A phenylalanine sits just short of the target's C-terminus, in a loop with a tyrosine beside it, and offers a broad aromatic face on a largely acidic surface. The target is a bacterial dTDP-4-dehydrorhamnose 3,5-epimerase, and the design set against it is a 93-residue minibinder.

Target sequence: MDPIFFESNSSSDERGTVSFTNDLNLQKAIRTYKVENSQLKTVRAWHGHKVEEKWVNVEQGEFLVCVVKVDDFTSPSKDSEIQTYKMSPKDGFLYIPPNFANGAMNLTEDNAIRYYSSSTLEESLNDDFRFESDYWDPWSQHSPNFYE

Starting binder: MGRRRRRARLVDVYEEENDKYRLVMRVYRARPDDDGDRVQYILEVELYNKKGQLLRSITFIVRLRADASPEELRAIVRRVLSTAKKQLRRRFQ

Here is the predicted structure of the unmutated complex.
């Protein structure tokens, strides 16, 4: 199963704005947590899961959200494809299925990213396969002068 | 020493258009790793509506042996394009 991006829309009147993602189904989500990074371009990666599913939404600022399918949790291929999503609050939710590693980097000083999870904290801690943040390096594409 | 490795250069562009959308993939080639045996390709896929507005993009990064054949690259481009279309076409279903 591949990652799926669920787009958000909004409707406004004199009282303000309602934002919604009506094709998103969160019935499996049983836990949520929020991350706010203290410094620009803070990388939190890589977190792999065999069972846990996640739904990710940016609440403030902008993040690079990245996923990689894990072919072997003991020694994953360094040549695995990286999918990168530049996400802002108006964009929507990224669904991350099992057998993917995930990571994120804030692109703005003011930042908040929210995760929803199909696992309890205890289940997630027992299903947490970590790899160094530079094992797959999507982060350097946001370095100055990366493109010719 | 002021130069950075991994500079990426545009090497190909693929485009698909129908009555609902225009899809553009730009393929960039980064310089080889320090060891020189791997090259990164960055495949930026953009989806436009018929008014020419960018609706969404997804960027894929893949690594190949530096001596990978053009056929290997084409196979990856086809696979990435298929994956991107599945994800991006949700806006039109």
């Amino acid at each position: 199963m591949d990652p799926i991006f669920f787009e958000s829309n909004s409707s406004s009147d004199e009282r303000g704005t309602v934002s919604f993602t009506n094709d998103l189904n969160l019935q499996k989500a049983i836990r949520t947590y929020k991350v706010e990074n203290s410094q620009l371009k803070t990388v939190r990666a890589w977190h792999g899961h065999k069972v846990e599913e996640k739904w990710v939404n940016v609440e403030q600022g902008e993040f690079l959200v990245c996923v990689v399918k894990v072919d072997d949790f003991t020694s994953p291929s360094k040549d695995s494809e990286i999918q990168t999503y530049k996400m802002s609050p108006k964009d929507g939710f990224l669904y991350i299925p099992p057998n993917f590693a995930n990571g994120a980097m804030n692109l703005t000083e003011d930042n908040a990213i929210r995760y929803y999870s199909s696992s309890t904290l205890e289940e997630s801690l027992n299903d947490d396969f970590r790899f160094e943040s530079d094992y797959w390096d999507p982060w350097s594409q946001h370095s100055p002068n990366f493109y010719e | 020493m002021g130069r950075r490795r991994r500079r990426a250069r545009l090497v190909d562009v693929y485009e698909e258009e129908n009555d609902k959308y225009r899809l553009v993939m730009r393929v960039y080639r980064a310089r080889p790793d320090d060891d020189g045996d791997r090259v990164q390709y960055i495949l930026e896929v953009e989806l436009y509506n018929k008014k020419g507005q960018l609706l969404r993009s997804i960027t894929f990064i893949v690594r190949l042996r530096a001596d990978a054949s053009p056929e290997e690259l084409r196979a990856i481009v086809r696979r990435v394009l298929s994956t991107a279309k599945k994800q991006l076409r949700r806006r039109f279903q």

That phenylalanine is Phe146, and the binder's first strand runs alongside it. The binder's fourth strand pairs with the target's strand at Ile82 and Thr84, while its helix and tail approach the target's N-terminus. All structures here are computed, and each mutation's effect is inferred from a model's assessment of the interface, with nothing measured. Each candidate is built on the incumbent, the best design so far, and compared with it.

## Positions 9 and 56

What happens when the binder takes R9D in its first strand and R56Y in its fourth? Predicted binding is sharply reduced. Arg56 forms salt bridges with the target's Glu7 and Asp91, whereas tyrosine keeps only the contact with target Phe5. Asp9 brings negative charge to a position that grazed target Glu148, and the neighboring Ala8 loses its backbone hydrogen bond to target Phe146. Either mutation could be responsible, since both remove positive charge facing acidic residues.

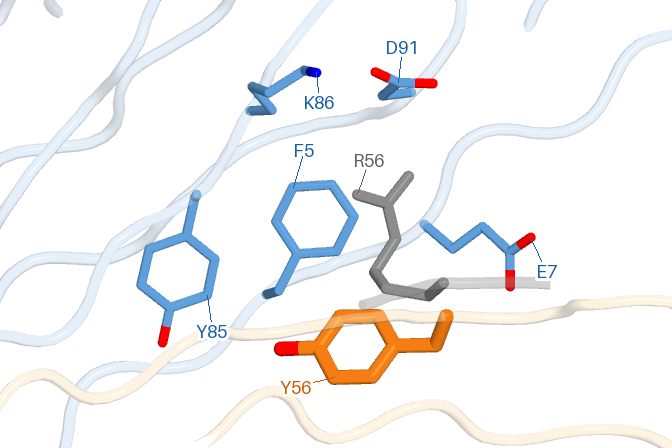
R56Y near target Phe5, Glu7 and Asp91, with the old side chain gray, the new one orange and target residues blue. Dashes in these pictures mark polar contacts in a single prediction; the text follows the consensus of the predictions, so the two can differ.

## Positions 42 and 61

How do I42A and I61M fare in the third and fourth strands? They reduce predicted binding. Ile42 rests against the target's Phe146, which alanine is too short to reach. Met61 keeps the backbone pairing with target Ile82 and adds contact with Thr84, so the lost hydrophobic contact at 42 seems the likelier cause.

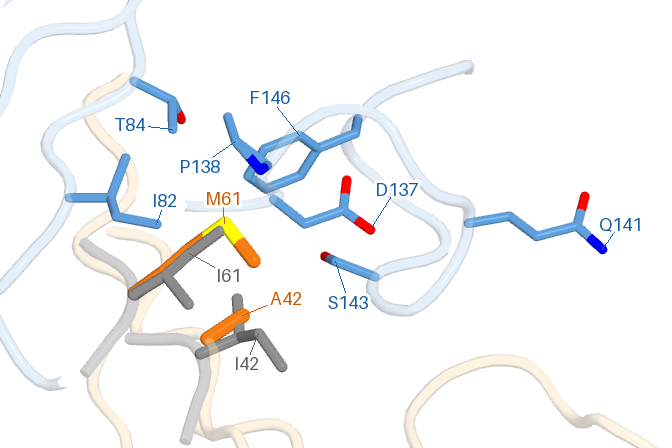
I61M and I42A with target Ile82, Thr84, Pro138 and Phe146.

## Positions 60 and 63

What of F60E and R63K, both in the fourth strand? Predicted binding is greatly reduced, and the model cannot place this candidate with confidence. In the incumbent, Phe60 lies over the target's Glu81 and Gln83, and Arg63 pairs with its Asp79. Lysine preserves a charge, while glutamate would set one acid beside another. That makes F60E the suspect, though no reliable contacts confirm it.

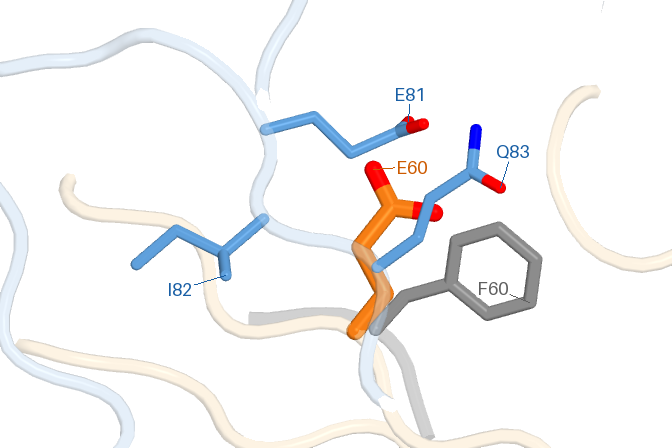
F60E, laid onto the earlier design's pose, beside target Glu81, Ile82 and Gln83.

## Positions 6 and 31

Do the loop mutations R6T and R31E make a difference? Predicted binding is essentially unchanged. Thr6 settles against the target's Phe146, which arginine only brushed, and Glu31 gives up a marginal contact with its Glu148. Neither arginine appears to contribute much.

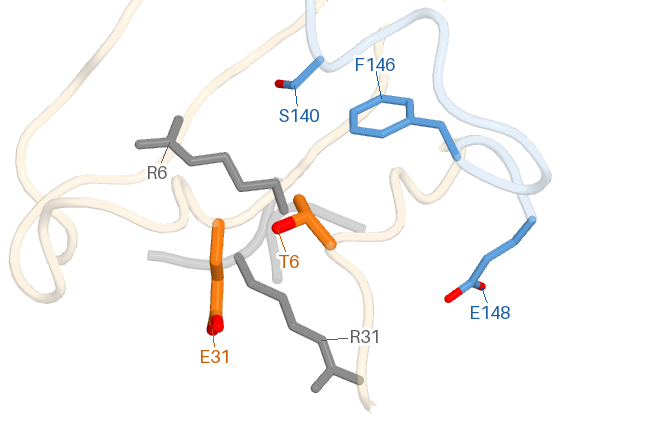
R6T and R31E near target Ser140, Phe146 and Glu148.

## Positions 38 and 60

Suppose the third strand takes R38Y and the fourth takes F60T: what then? The pair reduces predicted binding. Tyr38 cannot reproduce arginine's salt bridge to the target's Asp79, and the binder's Arg63 also sits less snugly there. Thr60 still meets target Glu81 but falls short of Gln83. Both losses are plausible causes, and a new salt bridge from binder Arg9 to target Glu148 does not make up for them.

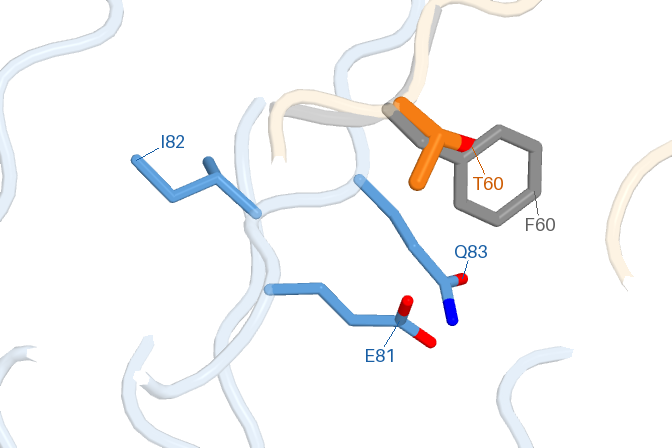
F60T beside target Glu81, Ile82 and Gln83.

## Positions 31 and 63

What follows from R31F and R63T? Predicted binding stays about level. Phe31 finds no steady partner. Thr63 still touches the target's Asp79, but loses the salt bridge and the hydrogen bond to the backbone of target Lys78. Arginine therefore seems dispensable at 63, which strengthens the earlier suspicion of F60E.

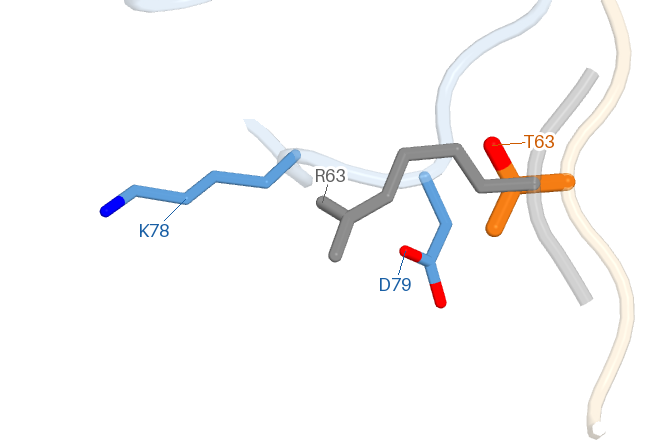
R63T next to target Lys78 and Asp79.

## Positions 31 and 38

Where do R31Y and R38H leave us? Predicted binding is effectively unchanged. His38 scarcely reaches the target's Asp79, while Tyr31 gains a hydrogen bond to its Glu148. The gain may offset the loss, or the salt bridge from position 38 may matter less than it seems.

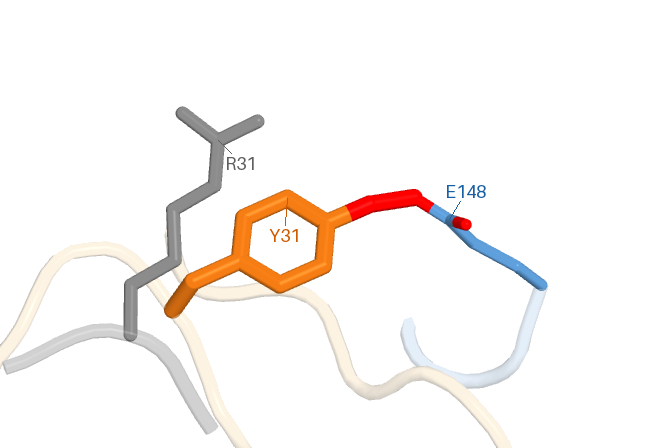
R31Y next to target Glu148.

## Positions 7 and 8

How does the start of the first strand respond to R7A and A8E? Here predicted binding is reduced. Ala7 loses arginine's contact with the target's Glu148. Ala8 nestles against target Phe146 and Tyr147 and makes backbone hydrogen bonds to that loop; Glu8 trades all this for a hydrogen bond to target Gln141. The binder's Tyr28 and Ile42 lose the aromatic pair too, suggesting that a larger, charged residue dislodges the whole patch, although R7A may share the blame.

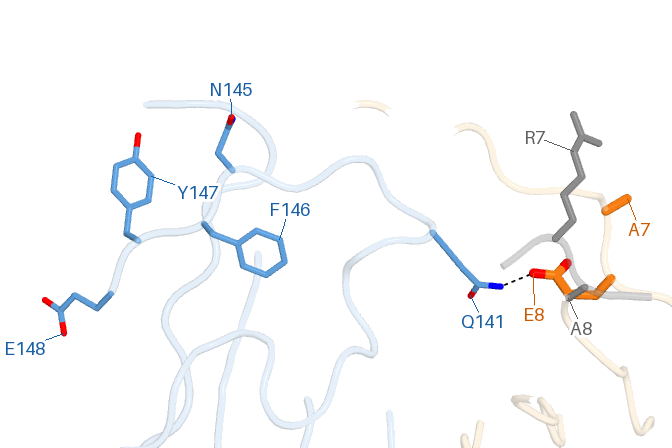
A8E and R7A with target Gln141, Phe146, Tyr147 and Glu148.

## Positions 21 and 25

What about Y21F in a loop and M25L in the second strand? They leave predicted binding much as it was. Neither position makes steady contact with the target before or after, and both substitutions are conservative.

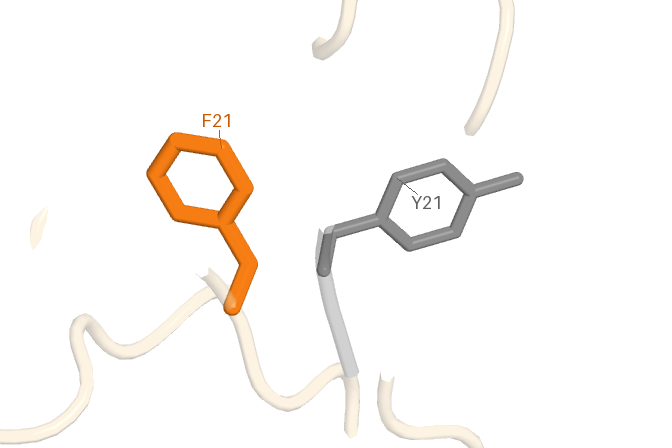
Y21F, with no target residue close enough to be drawn.

## Positions 56 and 91

What comes of R56K, together with R91L in the binder's tail? Predicted binding is virtually unchanged. Lys56 retains the contact with the target's Phe5 and the salt bridge to its Asp91, and adds a hydrogen bond to the backbone of target Lys86. Leu91 touches target Glu7, but neither position now forms a salt bridge with it. Set beside the tyrosine candidate, this suggests that Asp91 is the more important charged partner for position 56.

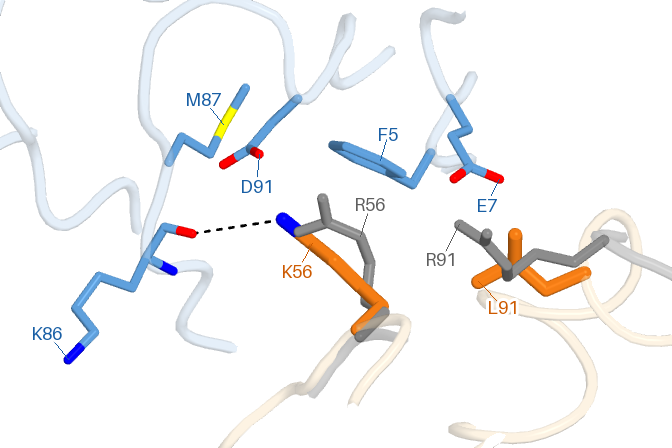
R56K and R91L with target Phe5, Glu7, Lys86 and Asp91.

## Positions 62 and 86

What do V62K in the fourth strand and K86R in the helix bring? Predicted binding is improved, and this candidate becomes the incumbent. Lys62 keeps valine's contact with the target's Glu81 and adds a hydrogen bond to the backbone of its Asp79. Arg86 forms a salt bridge with target Asp2, where lysine had no steady partner. Both long, basic side chains suit their acidic surroundings, and the credit cannot be divided.

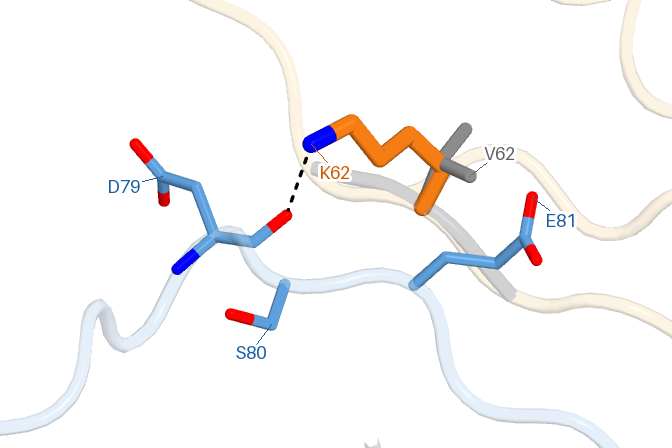
V62K beside target Asp79, Ser80 and Glu81.

## Positions 61 and 87

How does I61L, paired with Q87T in the helix, compare? Predicted binding holds roughly steady. Leu61 keeps the pairing with the target's Ile82 and additionally touches its Thr84 and His142. Thr87 gives up glutamine's hydrogen bond to target Tyr85 but fits closely against Pro3, Ile4 and Tyr85. Meanwhile binder Ala8 slips off target Phe146 and Tyr147, so gains and losses may cancel.

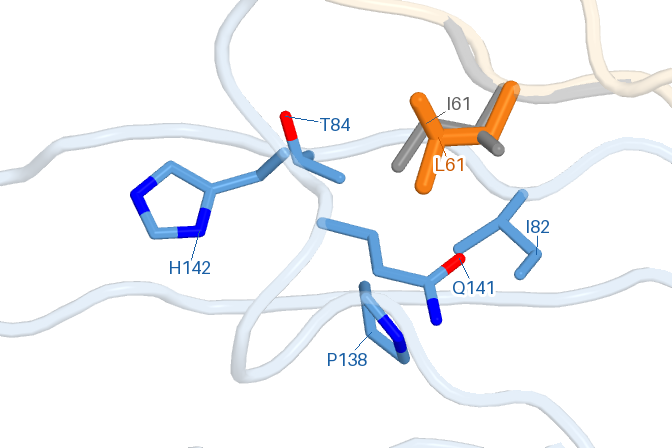
I61L with target Ile82, Thr84, Pro138 and His142.

## Positions 38 and 61

And if I61L comes with R38Y? This combination reduces predicted binding. Leu61 makes the same contacts as isoleucine, while Tyr38 again loses the salt bridge to the target's Asp79 and binder Arg63 again loosens there. Tyrosine is the likelier culprit. Since histidine is tolerated at 38, bulk may matter as well as charge.

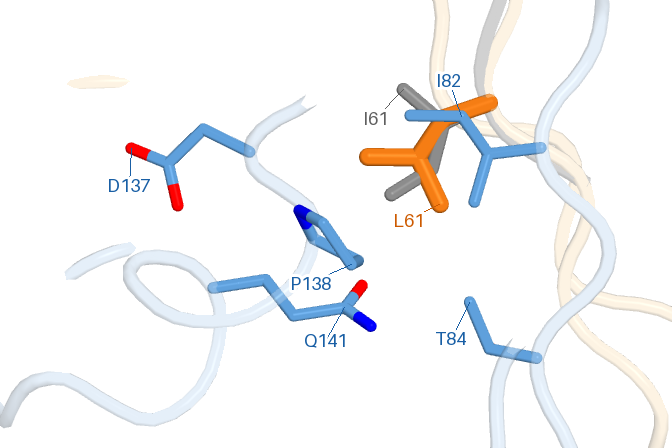
I61L with target Ile82, Asp137 and Pro138.

## Positions 87 and 91

What does Q87T do alongside R91Y? The result is improved predicted binding, so both mutations join the incumbent. Thr87 again tucks against the target's Pro3, Ile4 and Tyr85, with hydrogen bonds to the backbone of Pro3 and Phe5. Tyr91 lies against target Glu7 and replaces the salt bridge with a hydrogen bond. The binder's tail shifts, bringing Arg89 to target Ile4 and Arg90 toward Glu7. Q87T brought no net gain with I61L, so the benefit may come from tyrosine, from the combination, or from threonine once Ile61 is retained.

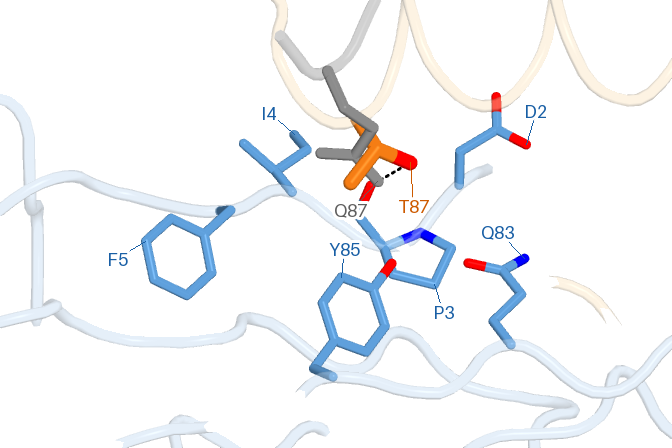
Q87T with target Pro3, Ile4, Phe5 and Tyr85.

## Positions 60 and 79

What is the effect of F60W, with R79I in the helix? Predicted binding is reduced. Trp60 covers the target's Glu81 and Gln83 as phenylalanine does, and binder position 79 only skims Glu81 either way. The contacts do not explain the drop; a crowded ring or the loss of a nearby positive charge might.

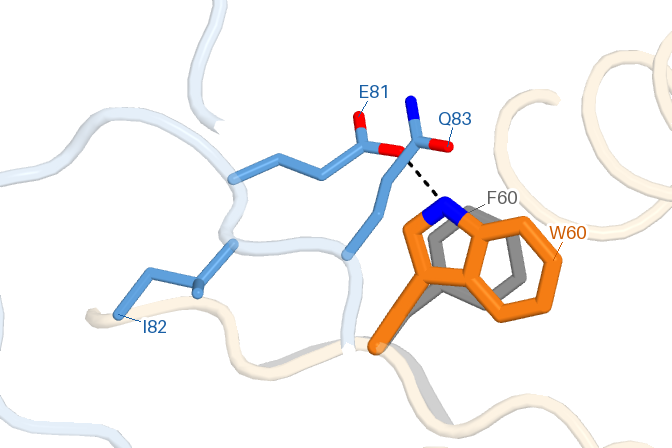
F60W beside target Glu81, Ile82 and Gln83.

## Positions 2 and 3

Do G2S and R3S at the binder's N-terminus register? Predicted binding is about the same. Neither the old residues nor the serines engage the target steadily, so this end seems free to vary.

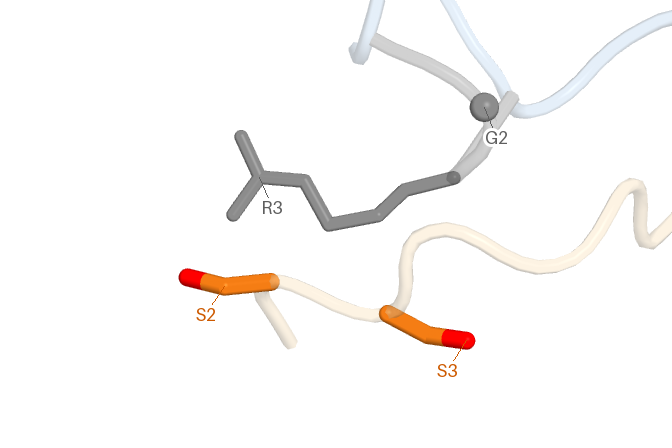
R3S and G2S, with the old binder laid onto the new pose and no target residue close enough to be drawn.

## Positions 56 and 90

How does R56K fare with R90Y in the tail? Predicted binding is practically unchanged. Lys56 once more holds the target's Asp91 while letting go of Glu7. Tyr90 exchanges arginine's salt bridge to target Asp23 for close contact with Ile4, Phe6 and Asp23, and binder Tyr91 loses its hydrogen bond to target Glu7. Aromatic contact apparently compensates for the lost polar bonds.

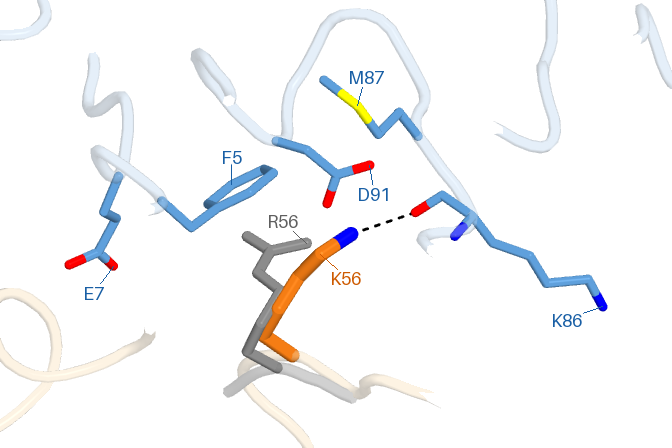
R56K with target Phe5, Glu7, Lys86 and Asp91.

## Positions 4 and 44

What changes with R4Y in the N-terminal loop and E44V in the third strand? Predicted binding shows no real change. Tyr4 grazes the target's Phe146, and Val44 drops a faint contact with its Tyr147, which binder Ile42 now touches. These exchanges at the rim seem too small to matter.

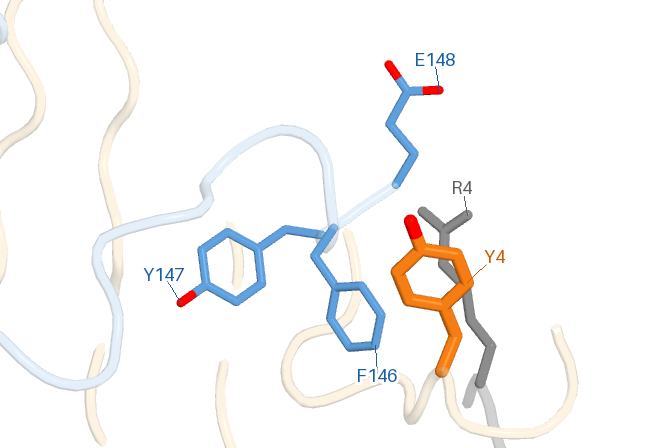
R4Y near target Phe146, Tyr147 and Glu148.

## What the target asks of a binder

The best design overall carries V62K, K86R, Q87T and R91Y. Its modelled interface is confident, and its predicted binding is improved over the start.

Final binder: MGRRRRRARLVDVYEEENDKYRLVMRVYRARPDDDGDRVQYILEVELYNKKGQLLRSITFIKRLRADASPEELRAIVRRVLSTAKRTLRRYFQ

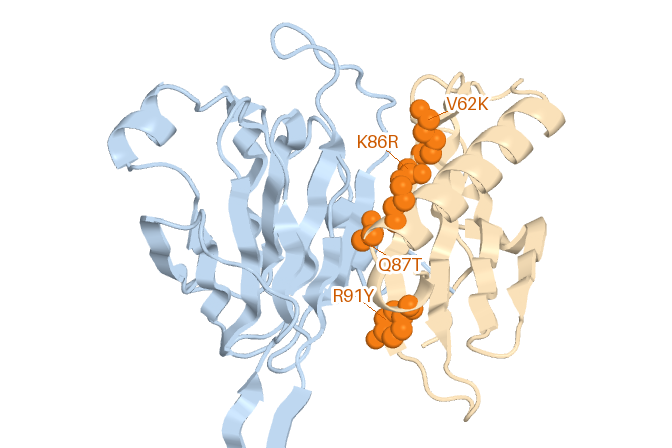
The whole final complex, with the target pale blue, the binder pale orange and the side chains that differ from the start as orange spheres.

The predictions favor a binder whose fourth strand pairs, through Thr59 and Ile61, with the target's Thr84 and Ile82. Along that strand they favor arginine or lysine at 56 facing target Asp91, phenylalanine at 60 over target Glu81 and Gln83, and lysine at 62 near target Asp79. The target's Phe146 and Tyr147 appear best served by a small residue at binder position 8 and a substantial hydrophobic one at 42. The target's N-terminal stretch is favorably met by the binder's Arg86, Thr87 and Tyr91, while binder positions 2, 3, 21, 25, 31 and 63 tolerate change.

Because the mutations come in pairs, the warnings are inferences. The predictions argue against acids at binder positions 8, 9 and 60, tyrosine at 38 or 56, alanine at 42, and threonine or tryptophan in place of Phe60. They favor a binder that preserves the strand pairing and the fit around the target's aromatic pair, and places positive charge where it can reach an acidic partner.